The target was a MerR family transcriptional regulator from Gammaproteobacteria.

Target sequence: MLSRLISRAIIVASLFLSCSSFAAEYDENTVWIDVRPARDFRKGHIEGAINIFHGDIGHKIFQSITDVFKEVHIYDGNNGTFAGLSLEMLMEMGFQEVINEGGYESLLIKLGLSDN

Starting minibinder sequence: MSEEEREERQGLFASLFALEFFRRLRKHAGSKEALREIVREFLALAEAMLRAGEIDEEFYRGFREFVAEYREAVLN

Backbone model:
């Protein structure tokens, strides 16, 4: 009786793992980082971005990203100045492809989402 | 100086501090003794910058926590 319940749980878990595996594959190659303060991130951000304040990149990045071969996209609140400093930091840490996307307000304007 | 201006200035100093720290670590990656000296040097610099108001306590604490982990994982 107990072994049948365990077998059913294993089968169900396998189905969920298969679905999770497909989703994870679509997210593994690219990551977006918003290096603004958390309060600015909470007011609005590029969908899917992770928030790591630019001053914290060096000591927090490996909590979020351990694969230095991921393609990293960074934006800030100052027309790309702090995103550029973050890019240089990540390159010093061994990241292979880091792209400075400039400032958040510029991205909003390009996308037609700015209310300012 | 407004609170927003202080936060912007502190963020800049934190970023420049961290960039120089990792540049120094990378440059001396072949010598654990050099890495220990760099860590000691930057801990002292971070404390001085905190006292001068150039960085905030949240950054200082985060840096100290990172260094503690780095020492245990890499330098011990």
């Amino acid at each position: 009786m107990l072994s049948r319940l365990i077998s059913r749980a294993i089968i169900v878990a396998s189905l969920f793992l298969s679905c999770s595996s497909f989703a994870a594959e679509y997210d593994e190659n690219t990551v977006w980082i918003d290096v603004r303060p958390a309060r600015d991130f909470r007011k609005g951000h590029i969908e899917g971005a992770i928030n790591i304040f630019h001053g914290d990149i060096g000591h927090k990045i490996f909590q979020s990203i351990t694969d230095v071969f991921k393609e990293v996209h960074i934006y800030d609140g100052n027309n790309g100045t702090f995103a550029g400093l973050s890019l240089e930091m990540l390159m010093e840490m061994g990241f292979q492809e880091v792209i400075n996307e400039g400032g958040y307000e510029s991205l909003l304007i390009k996308l037609g989402l700015s209310d300012n | 100086m407004s609170e927003e201006e202080r936060e912007e200035r502190q963020g800049l100093f934190a970023s420049l501090f961290a960039l120089e720290f990792f540049r120094r670590l990378r440059k001396h990656a072949g010598s654990k003794e050099a890495l220990r000296e760099i860590v000691r040097e930057f801990l002292a610099l971070a404390e001085a910058m905190l006292r001068a108001g150039e960085i905030d306590e949240e950054f200082y604490r985060g840096f100290r926590e990172f260094v503690a982990e780095y020492r245990e994982a890499v330098l011990n």

All structures and binding outcomes reported here were computed from models of the target–binder complex, not measured.

## Design 1: L12I

L12I was strongly favored by the calculation over the starting design. In helix 1 of the binder, L12 had rested against target F82, and I12 kept that contact. Isoleucine is similarly hydrophobic but branches closer to the backbone, so it may have fitted the aromatic ring better, although the contacts did not explain so large a gain. This design became the parent.

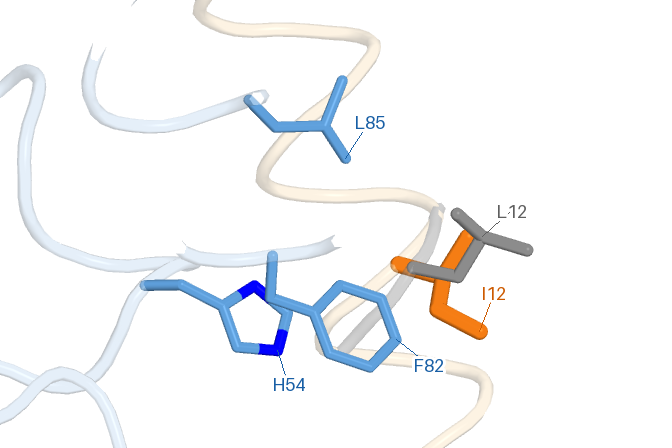
L12I beside target H54, F82 and L85, with the old side chain in gray, the new one in orange and target residues in blue. The close-ups each come from a single predicted structure, whose polar contacts are dashed; the text counts only contacts that most of the models share.

## Design 2: A14L+F59L

A14L+F59L was predicted to be highly damaging. In the parent, binder A14 (helix 1) lay against target G55, and binder F59 (helix 3) against G55 and H59. The variant could not be placed reliably on the target. Glycine allows a close approach that a leucine at position 14 may have obstructed, while F59L removed a ring from the same patch. Neither mutation was tested alone, and both were discarded.

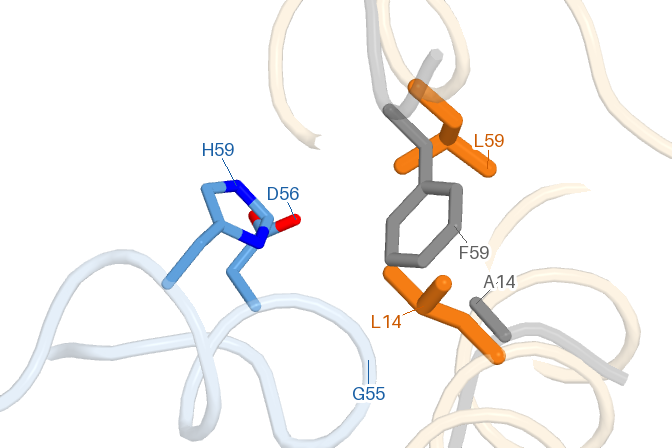
A14L+F59L overlaid on the parent's pose, with target G55, D56 and H59.

## Design 3: L19F+E58K

The calculation strongly disfavored L19F+E58K. Binder L19 (helix 1) had nestled against target E88 and M89, whereas binder E58 (helix 3) only grazed target K60. No dependable binding mode emerged for the variant. Phenylalanine may have fitted the leucine site poorly, or K58 may have been repelled by K60, but the effects could not be separated. The parent was kept.

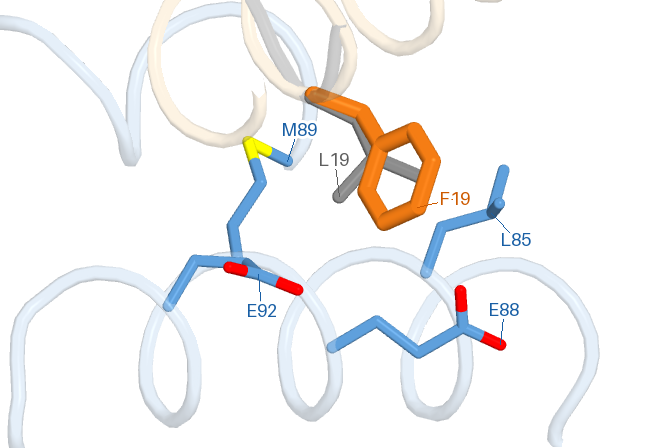
L19F overlaid on the parent's pose, with target L85, E88, M89 and E92.

## Design 4: A48R+A68E

A48R+A68E was also heavily disfavored. Binder positions 48 (helix 2) and 68 (helix 3) made no consistent contact with the target before or after mutation, yet the binder's pose shifted. The contacts therefore offered no explanation, though the new charged side chains might have disturbed the binder's own helices. Neither was retained.

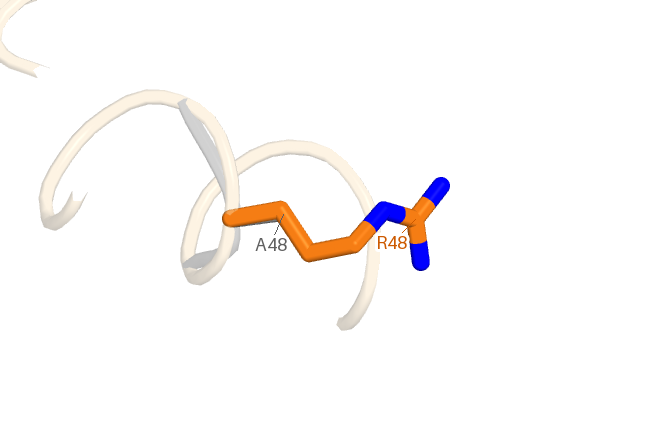
A48R with the parent overlaid on the new pose and no target residue near enough to show.

## Design 5: F66Y

F66Y was predicted to be severely damaging. In helix 3 of the binder, F66 had leaned on target H59; with tyrosine, the binder's placement became uncertain. The mutation added only a hydroxyl group, which suggested that the site had little room for it or no partner to offset its burial. F66 was kept.

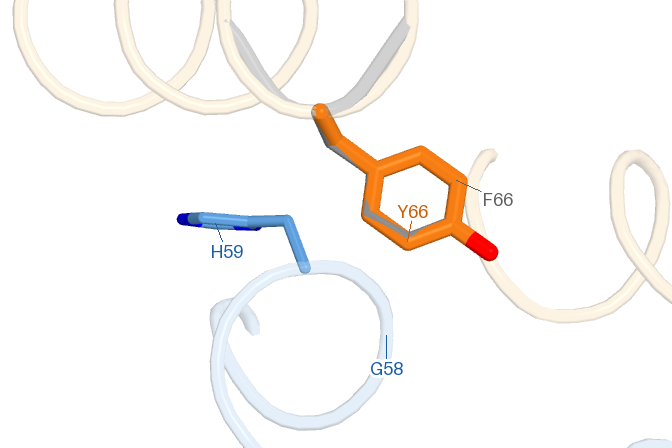
F66Y overlaid on the parent's pose, with target G58 and H59.

## Design 6: L19E

L19E was strongly disfavored by the calculation. It replaced the binder leucine that contacted target E88 and M89, and no credible complex was obtained. Glutamate would be expected to lose hydrophobic packing with M89 and to repel E88. Together with design 3, this suggested a preference for an aliphatic side chain of moderate size, and L19 stayed.

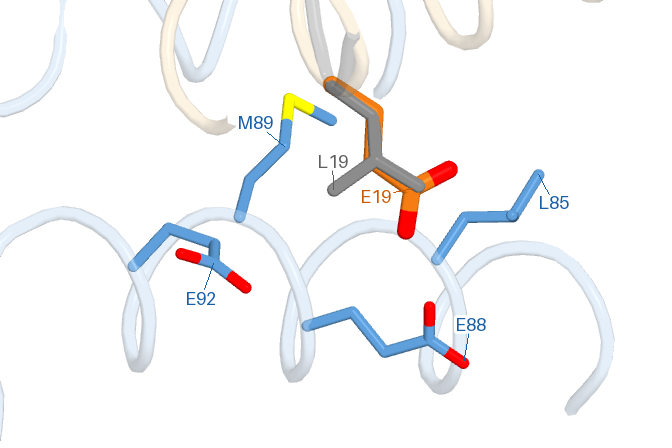
L19E overlaid on the parent's pose, with target L85, E88, M89 and E92.

## Design 7: F13L+A18M

F13L+A18M was predicted to be tolerated, scarcely differing from the parent. Both sites lay in binder helix 1, and position 13 had no persistent target contact with either residue. A18 had just brushed target M89, whereas the longer M18 reached target G58 and H59. Binder R26 meanwhile lost its packing against target E92, so gains and losses may have cancelled. The pair was not carried forward.

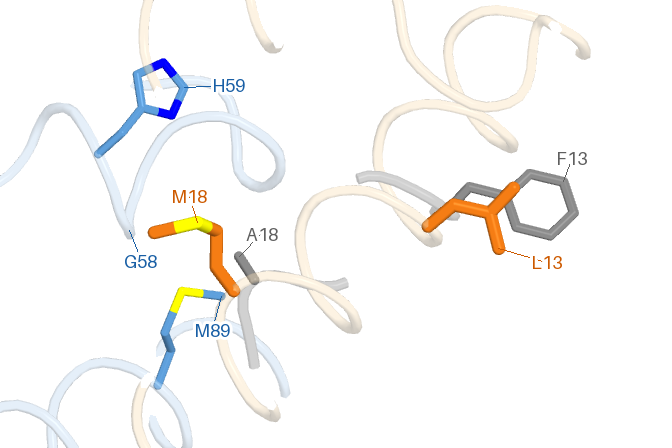
F13L+A18M, with target G58, H59 and M89.

## Design 8: F63S

The calculation disfavored F63S by a wide margin. Binder F63, in helix 3, had made only glancing contact with target H59, yet the serine variant had no well-defined pose. So slight a contact hardly accounted for the loss; the ring may instead have supported the binder's hydrophobic core. The mutation was dropped.

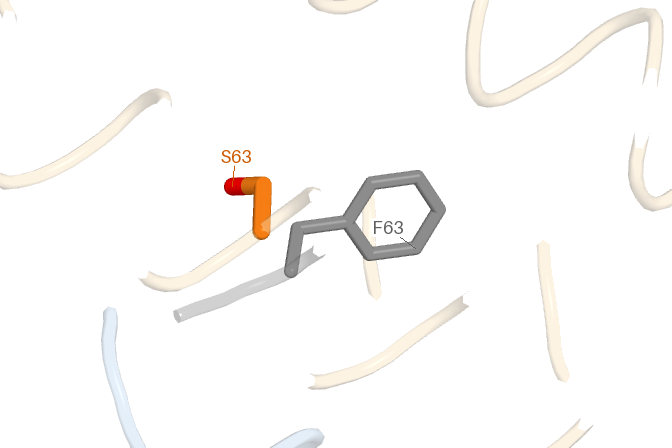
F63S overlaid on the parent's pose, with no target residue near enough to show.

## Design 9: E4R+Q10L

E4R+Q10L was predicted to be advantageous. At the start of binder helix 1, E4 had formed a salt bridge with target R39. R4 paired with target D40 instead, while coming close to the like charges of target R39 and K43. Binder position 10 had no regular target contact as either glutamine or leucine. The new salt bridge or leucine's helix-forming tendency may have helped, but neither mutation was isolated. Both joined L12I in the new parent.

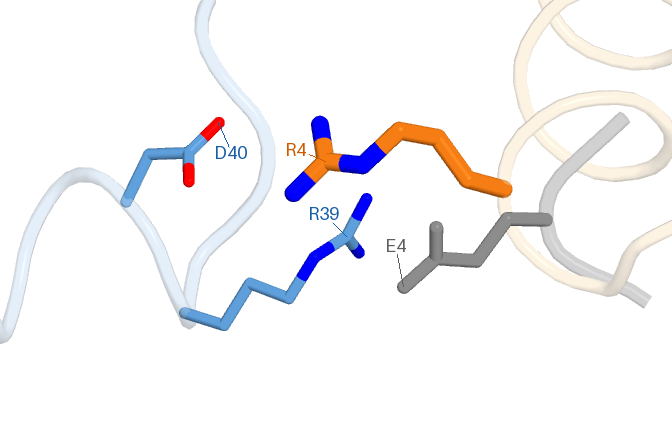
E4R with the parent overlaid on the new pose, showing target R39 and D40.

## Design 10: F63P

F63P was predicted to be very damaging. Binder F63 again had only a marginal contact with target H59, and the variant's position on the target was unresolved. Proline tends to break helices, but serine had also fared badly here, so loss of the large hydrophobic ring was a plausible common cause. The parent was unchanged.

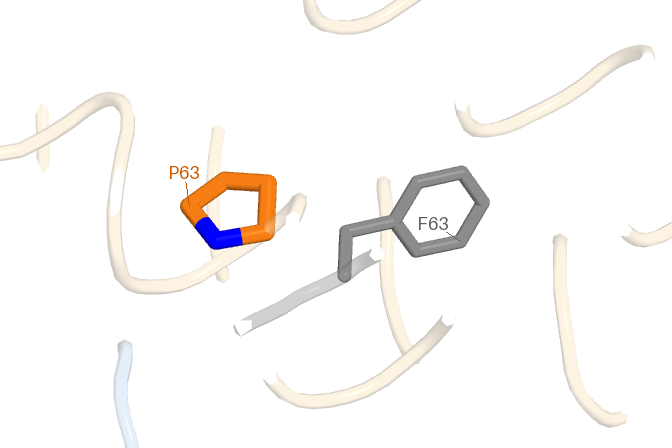
F63P, with no target residue near enough to show.

## Design 11: F66Y

On the parent carrying E4R+Q10L+L12I, F66Y was strongly disfavored. Binder F66 had still contacted target H59, and the tyrosine variant again lacked a reliable pose. The mutations in helix 1 had evidently not made this helix 3 site more accommodating, and F66Y was set aside.

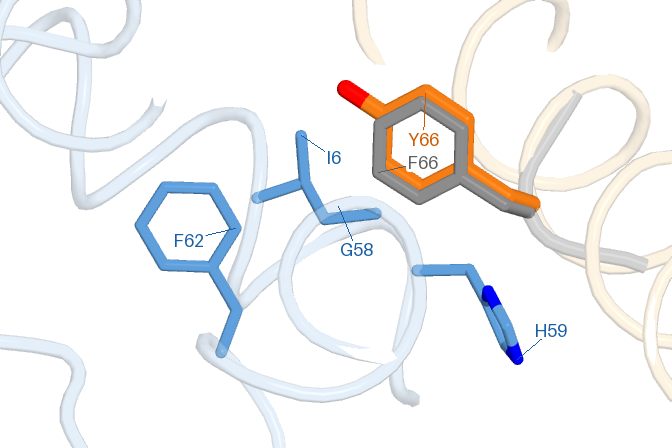
F66Y overlaid on the parent's pose, with target I6, G58, H59 and F62.

## Design 12: E7L

The calculation heavily disfavored E7L. Binder E7, in helix 1, had lain against target P37 and formed a salt bridge with target R39. The variant gave no convincing binding mode. Leucine could offer nonpolar contact but no countercharge, which may have mattered all the more with binder R4 now close to R39. E7 was retained.

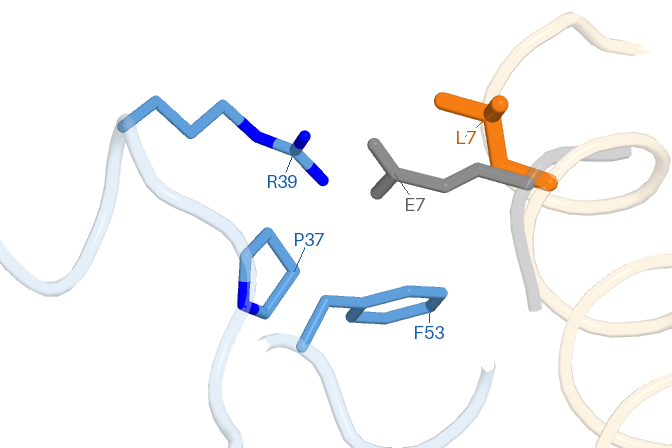
E7L overlaid on the parent's pose, with target P37, R39 and F53.

## Design 13: L16I

L16I was predicted to be highly damaging. In binder helix 1, L16 had lightly touched target L85, whereas I16 made no lasting target contact, and binder R26 no longer packed against target E92. Branching near the backbone may have shortened the side chain's reach or perturbed the helix. The same exchange that was favored at position 12 thus did not transfer to position 16, and it was discarded.

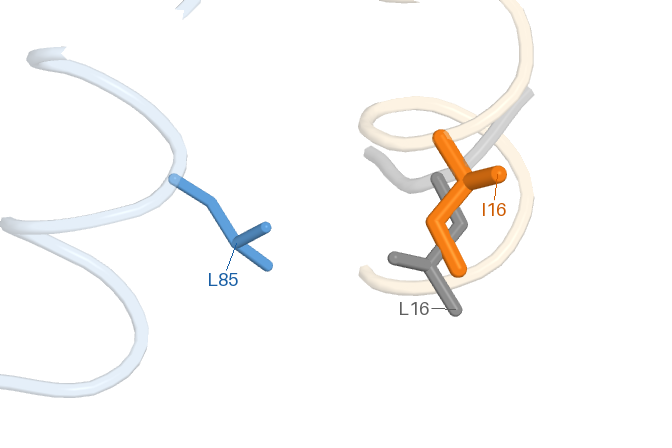
L16I, with target L85.

## Design 14: A18S

A18S was favored by the calculation. Binder A18, in helix 1, had only skimmed target G58 and M89. The pose shifted in the variant, and S18 sat more firmly against M89. No hydrogen bond from serine to the target was identified, so the gain may have reflected a subtle reseating of the helix. Size alone was an unlikely explanation, since methionine had been accommodated here alongside F13L. A18S was added to the parent.

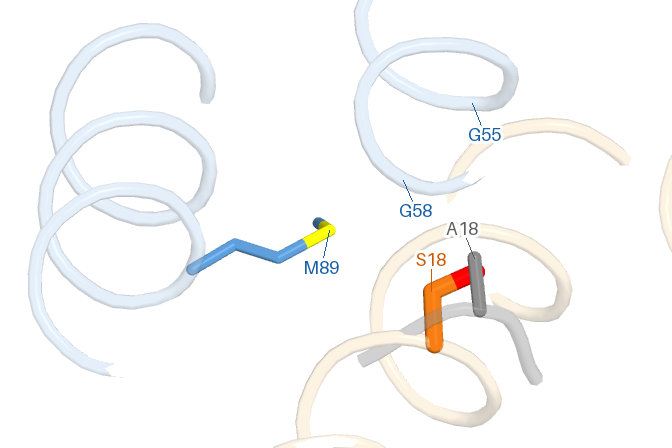
A18S, with target G55, G58 and M89.

## Design 15: F66Y+A73R

F66Y+A73R was predicted to be severely damaging. Both mutations fell in binder helix 3, where F66 had contacted target H59 and A73 had grazed target I11. The variant could not be positioned with confidence. Because F66Y alone had been strongly disfavored on earlier parents, it could have accounted for the result, leaving the effect of A73R unknown. Neither was kept.

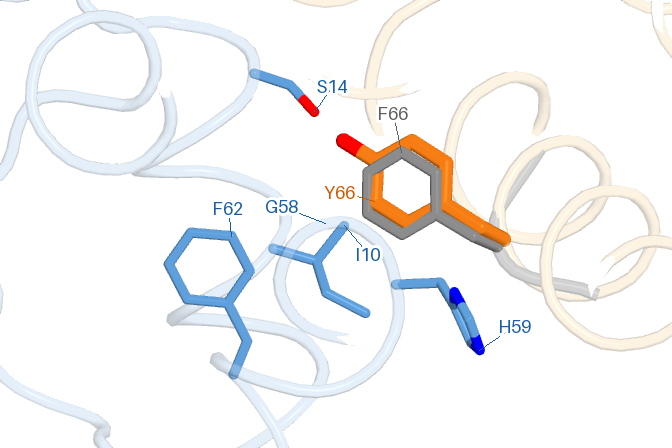
F66Y overlaid on the parent's pose, with target I10, S14, G58, H59 and F62.

## Design 16: L25Y

L25Y was strongly disfavored. Binder L25, in helix 1, had made faint contact with target F16, and Y25 had no stable target contact. The pose shifted: binder Y70 met target G58 and H59, binder A73 met H59, and binder F59 lost its contact with H59. The bulkier side chain may have altered how the helices packed, moving helix 3 to a less suitable position despite its new contacts. L25 was retained.

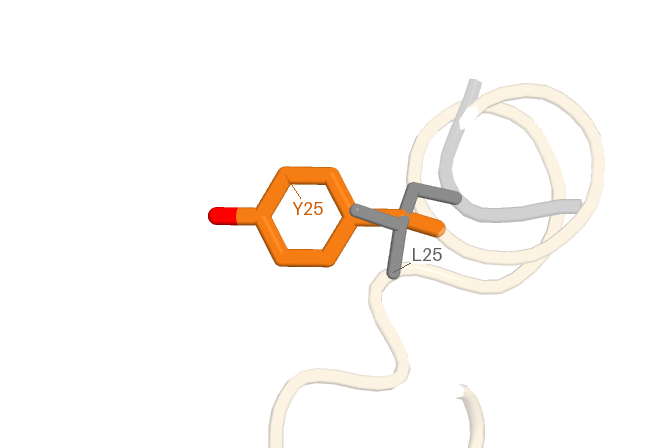
L25Y, with no target residue near enough to show.

## Design 17: F66Y

Applied alone to the parent containing A18S, F66Y was again predicted to be highly damaging. Binder F66 had remained against target H59, while the tyrosine variant had no trustworthy pose. A73R was therefore not needed for the large loss seen in design 15. The parent stood.

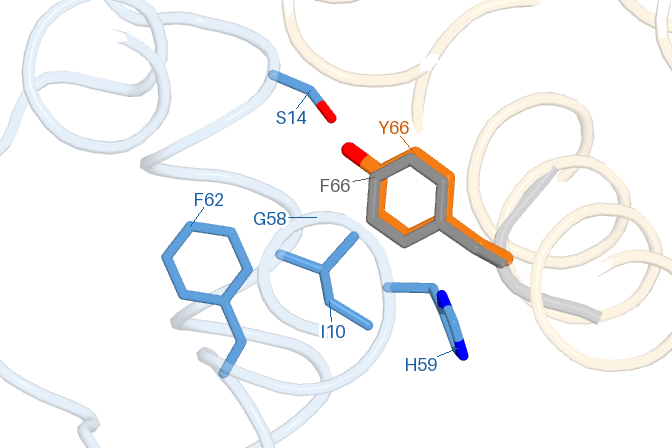
F66Y overlaid on the parent's pose, with target I10, S14, G58, H59 and F62.

## Design 18: F66L

The calculation strongly disfavored F66L. Leucine preserved hydrophobicity but removed the binder ring that lay against target H59, and the pose was again uncertain. With tyrosine and leucine both disfavored, the site appeared to need the particular size and flat, nonpolar shape of phenylalanine. F66L was not adopted.

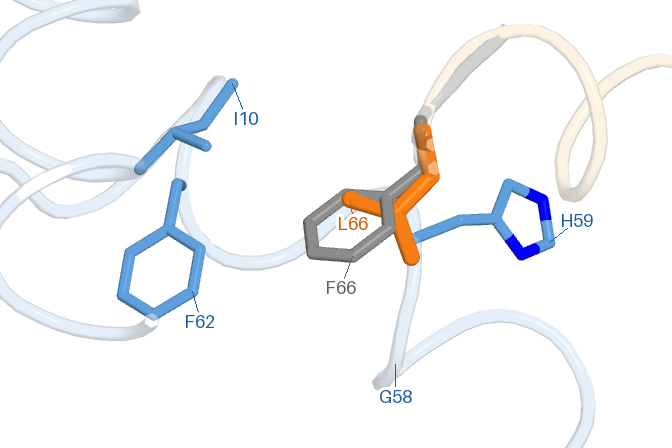
F66L overlaid on the parent's pose, with target I10, G58, H59 and F62.

## Final design and target preferences

The best design was design 14, which carried E4R+Q10L+L12I+A18S. It was strongly favored over the starting design, and its interface was predicted with confidence.

Final sequence: MSEREREERLGIFASLFSLEFFRRLRKHAGSKEALREIVREFLALAEAMLRAGEIDEEFYRGFREFVAEYREAVLN

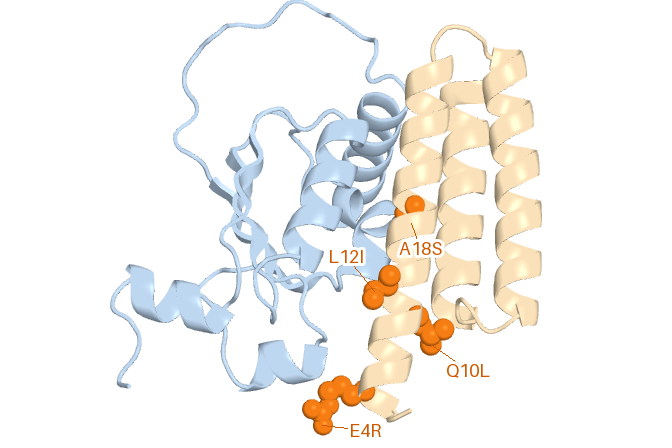
The final complex, with the target in pale blue, the binder in pale orange and side chains differing from the start as orange spheres.

The predictions favored a closely fitted helix 1 with specific side-chain shapes: isoleucine at binder position 12 against target F82, leucine over isoleucine at 16, serine at 18 against M89, and leucine at 19 against E88 and M89. Small A14 lay against target G55, S15 hydrogen-bonded to target H54, and F22 covered target G58 and M93, although none of these was mutated alone.

Complementary charges flanked this patch. The predictions favored an acidic residue at binder position 7 for target R39, while binder R23, which was never varied, paired with target E88 and E92, and the likewise unvaried R26 with E92. R4 was favored only in combination with L10, and its salt bridge with target D40 was absent from the final model.

In helix 3, binder F59 and F66 lay against target H59, and the predictions favored keeping phenylalanine at 66 and at the largely noncontacting position 63. They argued against an acid at 19, loss of the acid at 7, tyrosine at 25, and tyrosine or leucine at 66. They also cautioned against treating positions with little target contact as free to change.